Nanobody design against the probable disease resistance protein At1g52660

The target is the probable disease resistance protein At1g52660 from Mangifera indica, possibly a single domain of it.

Target sequence: MGCDKTFTVGTLTKQESWALFKELVGMDVENSIISSIAREVTAECDGLPIAIVTVARALKNRGMYEWRDALQQLKRSTSTNIEGMHENIS

Starting nanobody, numbered sequentially rather than by an antibody scheme: QVQLVESGGGLVQPGRSLRLSCAASGYTDSDAYMAWYRQAPGKQRELVASISSGGYALYADSVKGRFTISRDNGKNTVYLQMNSLKPEDTAVYYCNVDDSDYWGQGTQVTVSS

All structures and binding changes described here are computational predictions, not experimental observations.

1. The D99L variant, altered in CDR3, is predicted to leave the binder less able to bind the target than the starting design. Binder D99 rests against target I33, and with leucine there the model finds no reliable pose. Leucine might seem a natural partner for isoleucine, so this contact does not explain the loss. The starting design remains the current lead.

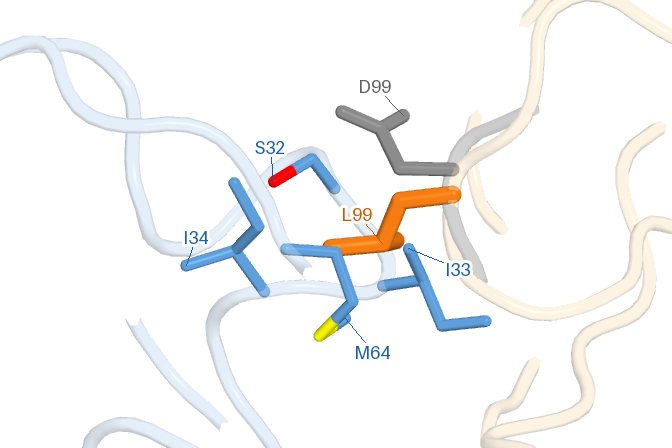
D99L laid onto the lead's pose near target S32, I33, I34 and M64, with the old side chain gray, the new one orange and target residues blue. In every panel, a dashed line is a polar contact in that particular model; some don't hold up in repeat predictions, and the text doesn't count them.

2. With S50T in CDR2, predicted affinity roughly holds. Binder S50 contacts target I33, while threonine, which keeps the hydroxyl and adds a methyl group, also reaches target S36. The added contact brings no clear advantage, and the current lead is unchanged.

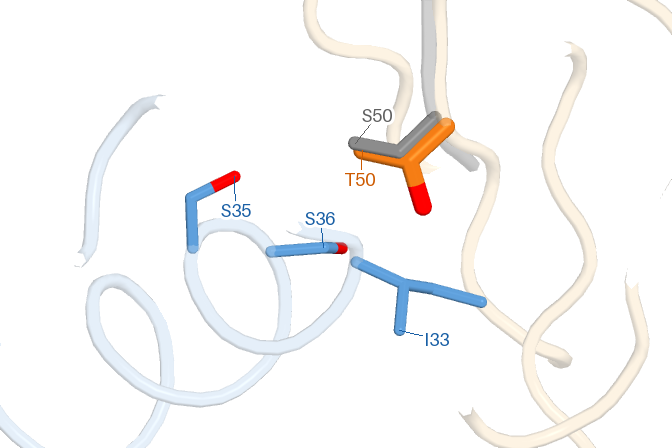
S50T beside target I33, S35 and S36.

3. All told, the Y33W variant is expected to bind the target more weakly. Binder Y33, in CDR1, lies against target I33, S36, I37, M64 and R68 and hydrogen-bonds to target E40. The variant cannot be placed with confidence, possibly because the larger indole ring fits this site poorly. The replacement is dropped.

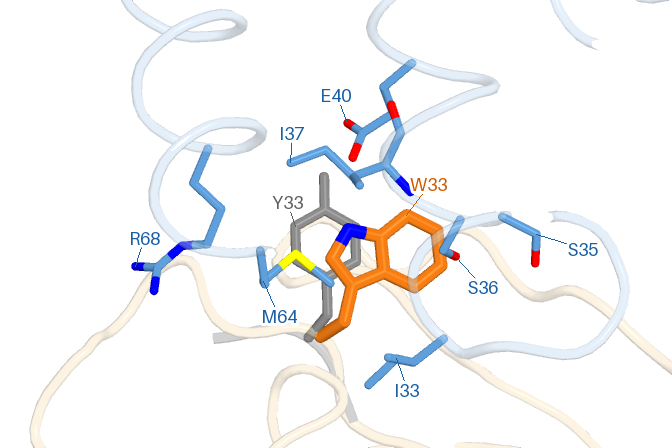
Y33W laid onto the lead's pose among target I33, S36, I37, E40, M64 and R68.

4. Combining Y56R in CDR2 with D98N in CDR3 is predicted to leave the binder less able to bind. In the current lead, Y56 lies against target R39, while D98 contacts target M64 and forms a salt bridge with target R68. No dependable pose emerges for this candidate. A positive charge near R39 and the loss of a negative charge near R68 could each be unfavorable, but their effects cannot be separated. Neither replacement is kept.

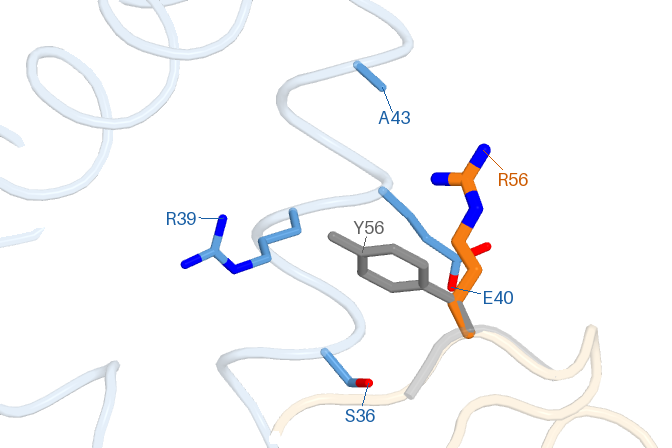
Y56R laid onto the lead's pose near target S36, R39, E40 and A43.

5. As a result of L58I and D98I together, computed affinity decreases. Binder L58, in CDR2, sits against target S35, S36 and R39, and isoleucine moves its branch point closer to the backbone. Isoleucine at binder position 98 cannot form the salt bridge with target R68. That is a plausible cause, but the new pose is uncertain and neither replacement is isolated. Both are discarded.

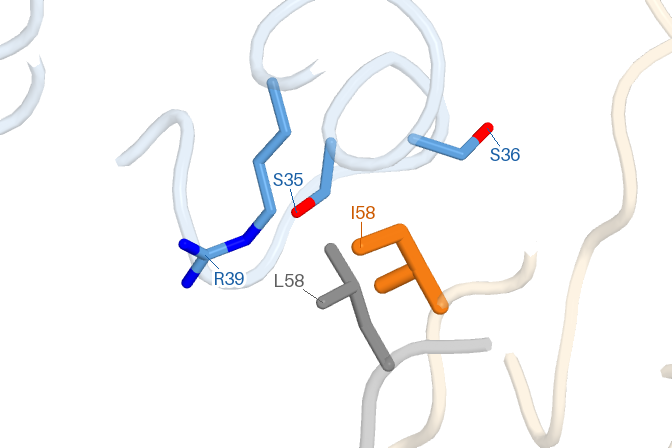
L58I beside target S35, S36 and R39.

6. Overall, the D98R variant is modelled as binding the target more weakly. It reverses the charge of the binder residue paired with target R68, and the complex no longer has a well-defined arrangement. Repulsion between the arginines, added to the loss of the salt bridge, is a reasonable inference. The current lead keeps D98.

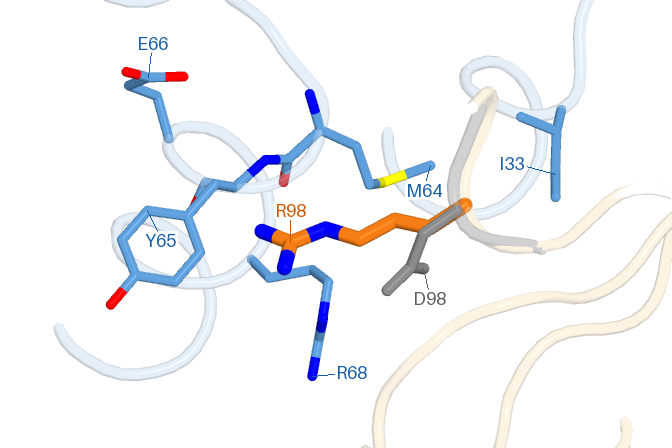
D98R laid onto the lead's pose near target M64, Y65, E66 and R68.

7. The candidate carrying D31E in CDR1 and S50T in CDR2 is predicted to be better able to bind the target. Binder residue 31 only grazes target R68 as either aspartate or glutamate, and binder residue 50 contacts target I33 before and after, so the contacts do not explain the gain. Since S50T alone is about neutral, D31E appears to contribute, either by itself or together with the threonine. This candidate becomes the current lead, and both replacements carry forward.

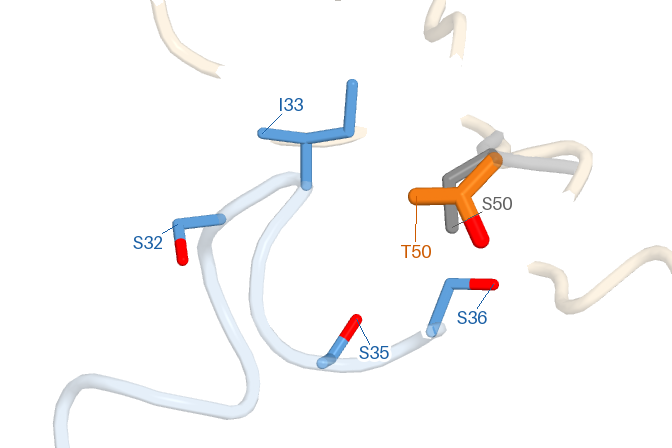
S50T beside target S32, I33, S35 and S36.

8. As a result of Y33M, predicted affinity decreases sharply. In the current lead, Y33 contacts target I33, S36, I37, E40, M64 and R68, with a hydrogen bond to E40. Methionine gives no trustworthy pose. Its long, flexible chain may settle poorly on this surface, which suggests that hydrophobic character alone is not enough. The replacement is not retained.

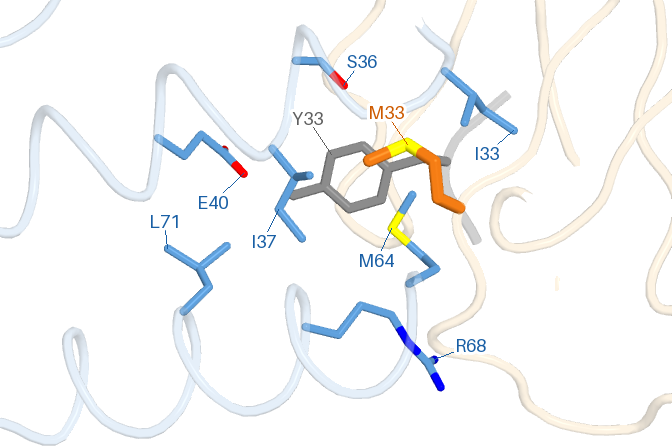
Y33M among target I33, S36, I37, E40, M64 and R68.

9. All told, the L58E variant is expected to bind the target more weakly. Binder L58 rests on target S36 and R39, whereas glutamate forms a salt bridge with R39. Elsewhere, binder Y33 loses its packing against target E40. The new charge pair may not repay the lost packing and the cost of drawing a carboxylate away from water. The current lead stands.

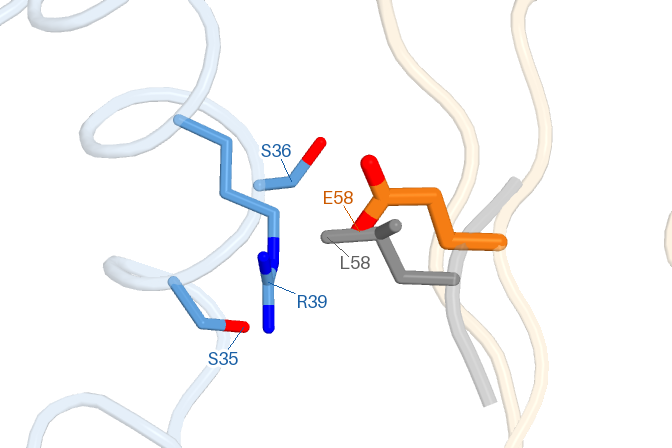
L58E beside target S35, S36 and R39.

10. The A32D replacement in CDR1 is predicted to leave the binder far less able to bind. Binder A32 makes only marginal contact with target R68, and although aspartate could in principle pair with that arginine, the variant has no reliable pose. So slight a contact does not explain so large a loss, though the added charge might disturb the loop itself. Alanine stays.

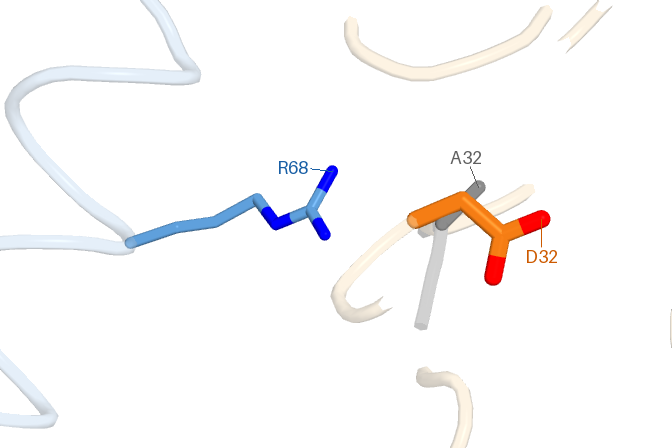
A32D laid onto the lead's pose near target R68.

11. As a result of D98E and D99M in CDR3, computed affinity falls steeply. In the current lead, D98 contacts target M64 and pairs with target R68, while D99 lies against target I33 and I34. The model cannot position this candidate confidently. Glutamate preserves the charge but lengthens the side chain, and methionine removes the neighboring charge. Either or both could be responsible, and neither is carried forward.

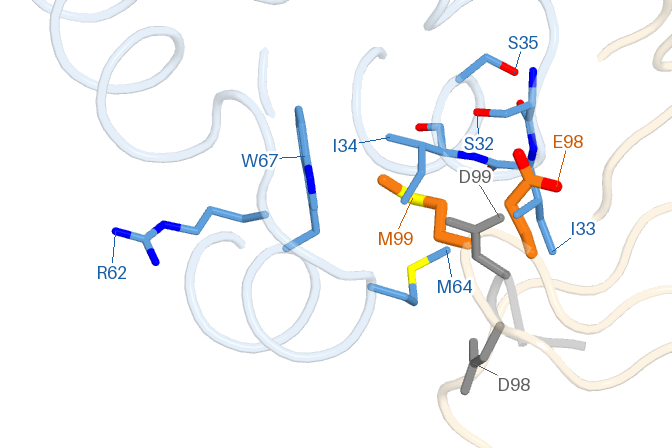
D98E and D99M laid onto the lead's pose near target I33, I34, R62, M64 and W67.

12. Overall, the D98G variant is modelled as binding the target much more weakly. Glycine removes the side chain that meets target M64 and R68, and no convincing pose remains. It may also loosen CDR3. Every candidate so far that replaces binder D98 fares worse, consistent with a need for its salt bridge. The current lead is unchanged.

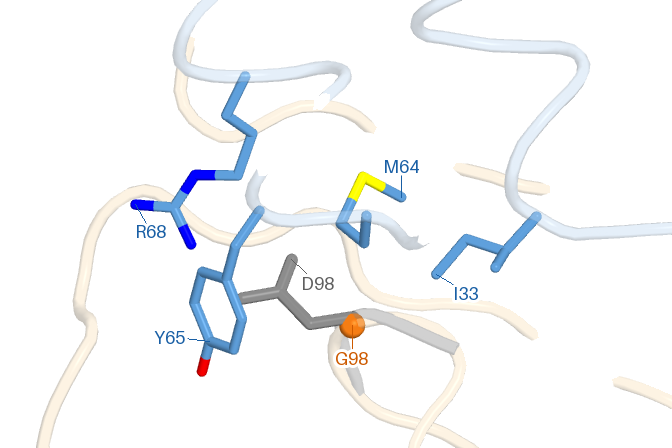
D98G laid onto the lead's pose near target I33, M64, Y65 and R68.

13. The Y33V variant is predicted to leave the binder far better able to bind the target. Valine keeps the tyrosine's hydrophobic contacts with target I33, I37 and M64 and gives up those with target S36, E40 and R68, including the hydrogen bond. Elsewhere, binder E31 gains a backbone hydrogen bond to target R68, and binder L47 meets target I33. The backbone of target I33 now hydrogen-bonds to binder T50 instead of binder Y37. A compact, branched side chain may let the surfaces seat together better than tyrosine, tryptophan or methionine allows. This candidate becomes the current lead.

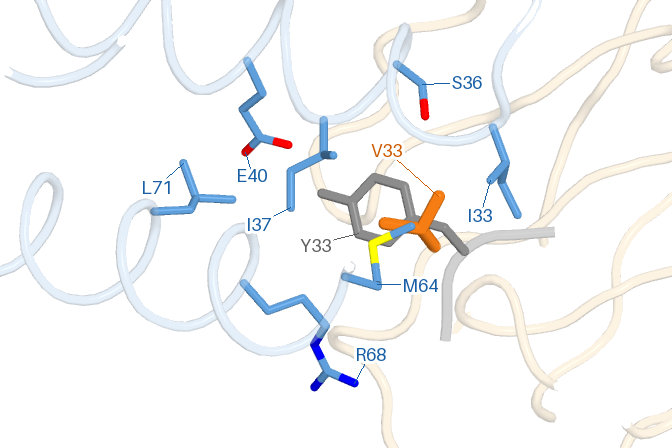
Y33V among target I33, S36, I37, E40, M64 and R68.

14. As a result of L58A, predicted affinity increases. Binder residue 58 contacts target S35 and R39 as either leucine or alanine, so the contacts alone do not account for the gain. A methyl group may sit more easily against this helix than a larger side chain, which would also fit the result with glutamate. The replacement joins the current lead.

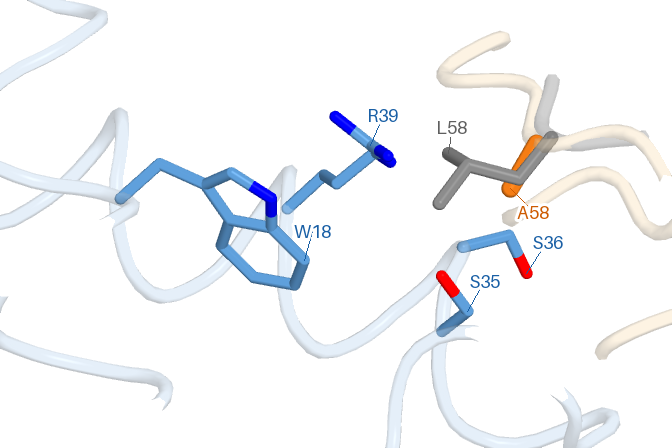
L58A near target W18, S35, S36 and R39.

15. All told, the I51F variant, altered in CDR2, is expected to bind the target more weakly. Both side chains only brush target S36. Around them, binder Y37 regains its hydrogen bond to the backbone of target I33, binder T50 gains contact with target S35, and binder L47 loses contact with target I33. The bulky ring may shift the interface indirectly, although these mixed changes give no clear cause. Isoleucine is retained.

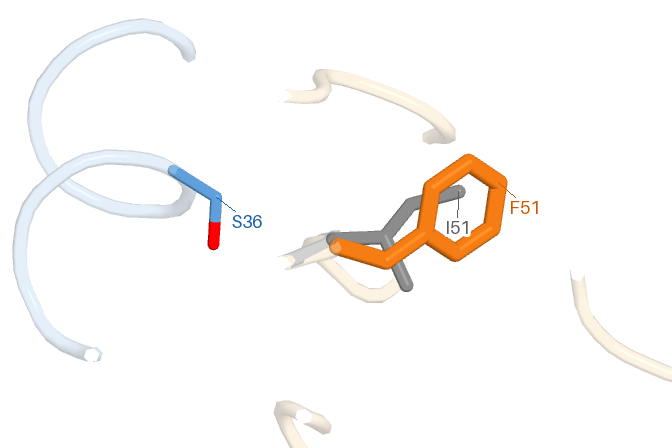
I51F near target S36.

16. The V33Y replacement, which restores the starting residue, is predicted to leave the binder far less able to bind. Binder V33 nestles against target I33, I37 and M64, whereas tyrosine now yields no reliable pose. This agrees with candidate 13 and indicates that the preference for valine persists with alanine at binder position 58. The current lead keeps V33.

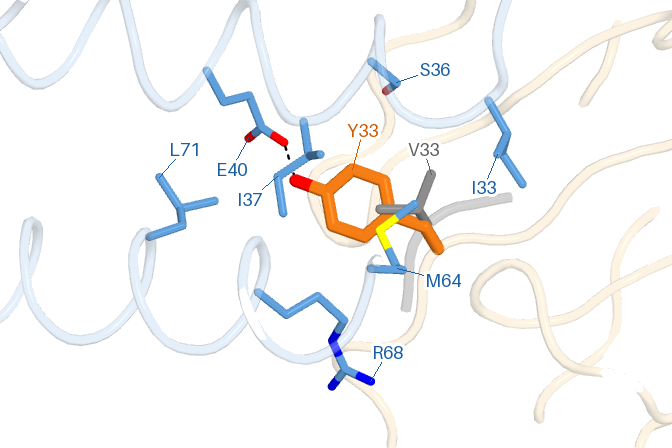
V33Y among target I33, S36, I37, E40, M64 and R68.

The best design overall is candidate 14, which carries D31E, Y33V, S50T and L58A. It is predicted to bind far better than the starting design, and its interface is modelled with confidence.

Final sequence: QVQLVESGGGLVQPGRSLRLSCAASGYTDSEAVMAWYRQAPGKQRELVATISSGGYAAYADSVKGRFTISRDNGKNTVYLQMNSLKPEDTAVYYCNVDDSDYWGQGTQVTVSS

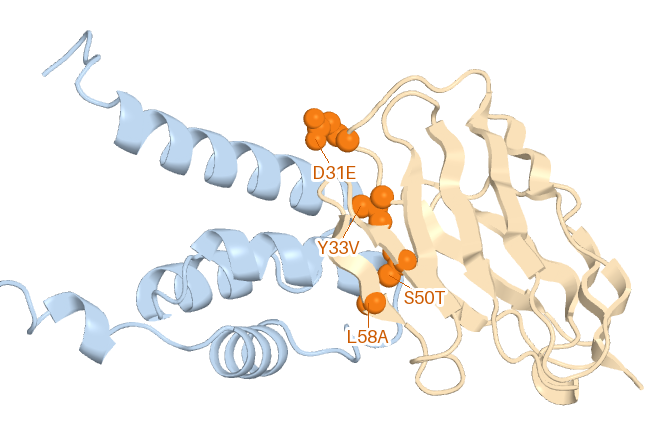
The whole final complex, with the target pale blue, the binder pale orange and the side chains that differ from the start as orange spheres.

The predictions favor a binder that covers the hydrophobic patch of target I33, I37 and M64 with a compact valine at position 33, supported by binder A35, L47, T50 and D99 around target I33. They also favor acidic partners for target R68, which forms salt bridges with binder D29 and D98 and hydrogen bonds with binder Y27 and the backbone of binder E31. Glutamate at position 31 is favored in combination with threonine at 50. Along the target helix from S35 to A43, binder T50, S52 and G54 supply hydrogen bonds to target S36 or E40, while binder Y56 and a small alanine at 58 lie against target R39. Several of these positions are never varied, so their roles rest on the modelled structure alone.

The predictions disfavor long or aromatic side chains at binder position 33, replacement of D98, leucine at 99, aspartate at 32 and phenylalanine at 51. Glutamate at 58 is also disfavored despite its salt bridge. On the whole, they favor small nonpolar side chains at 33 and 58, with the CDR3 aspartates at 98 and 99 left in place.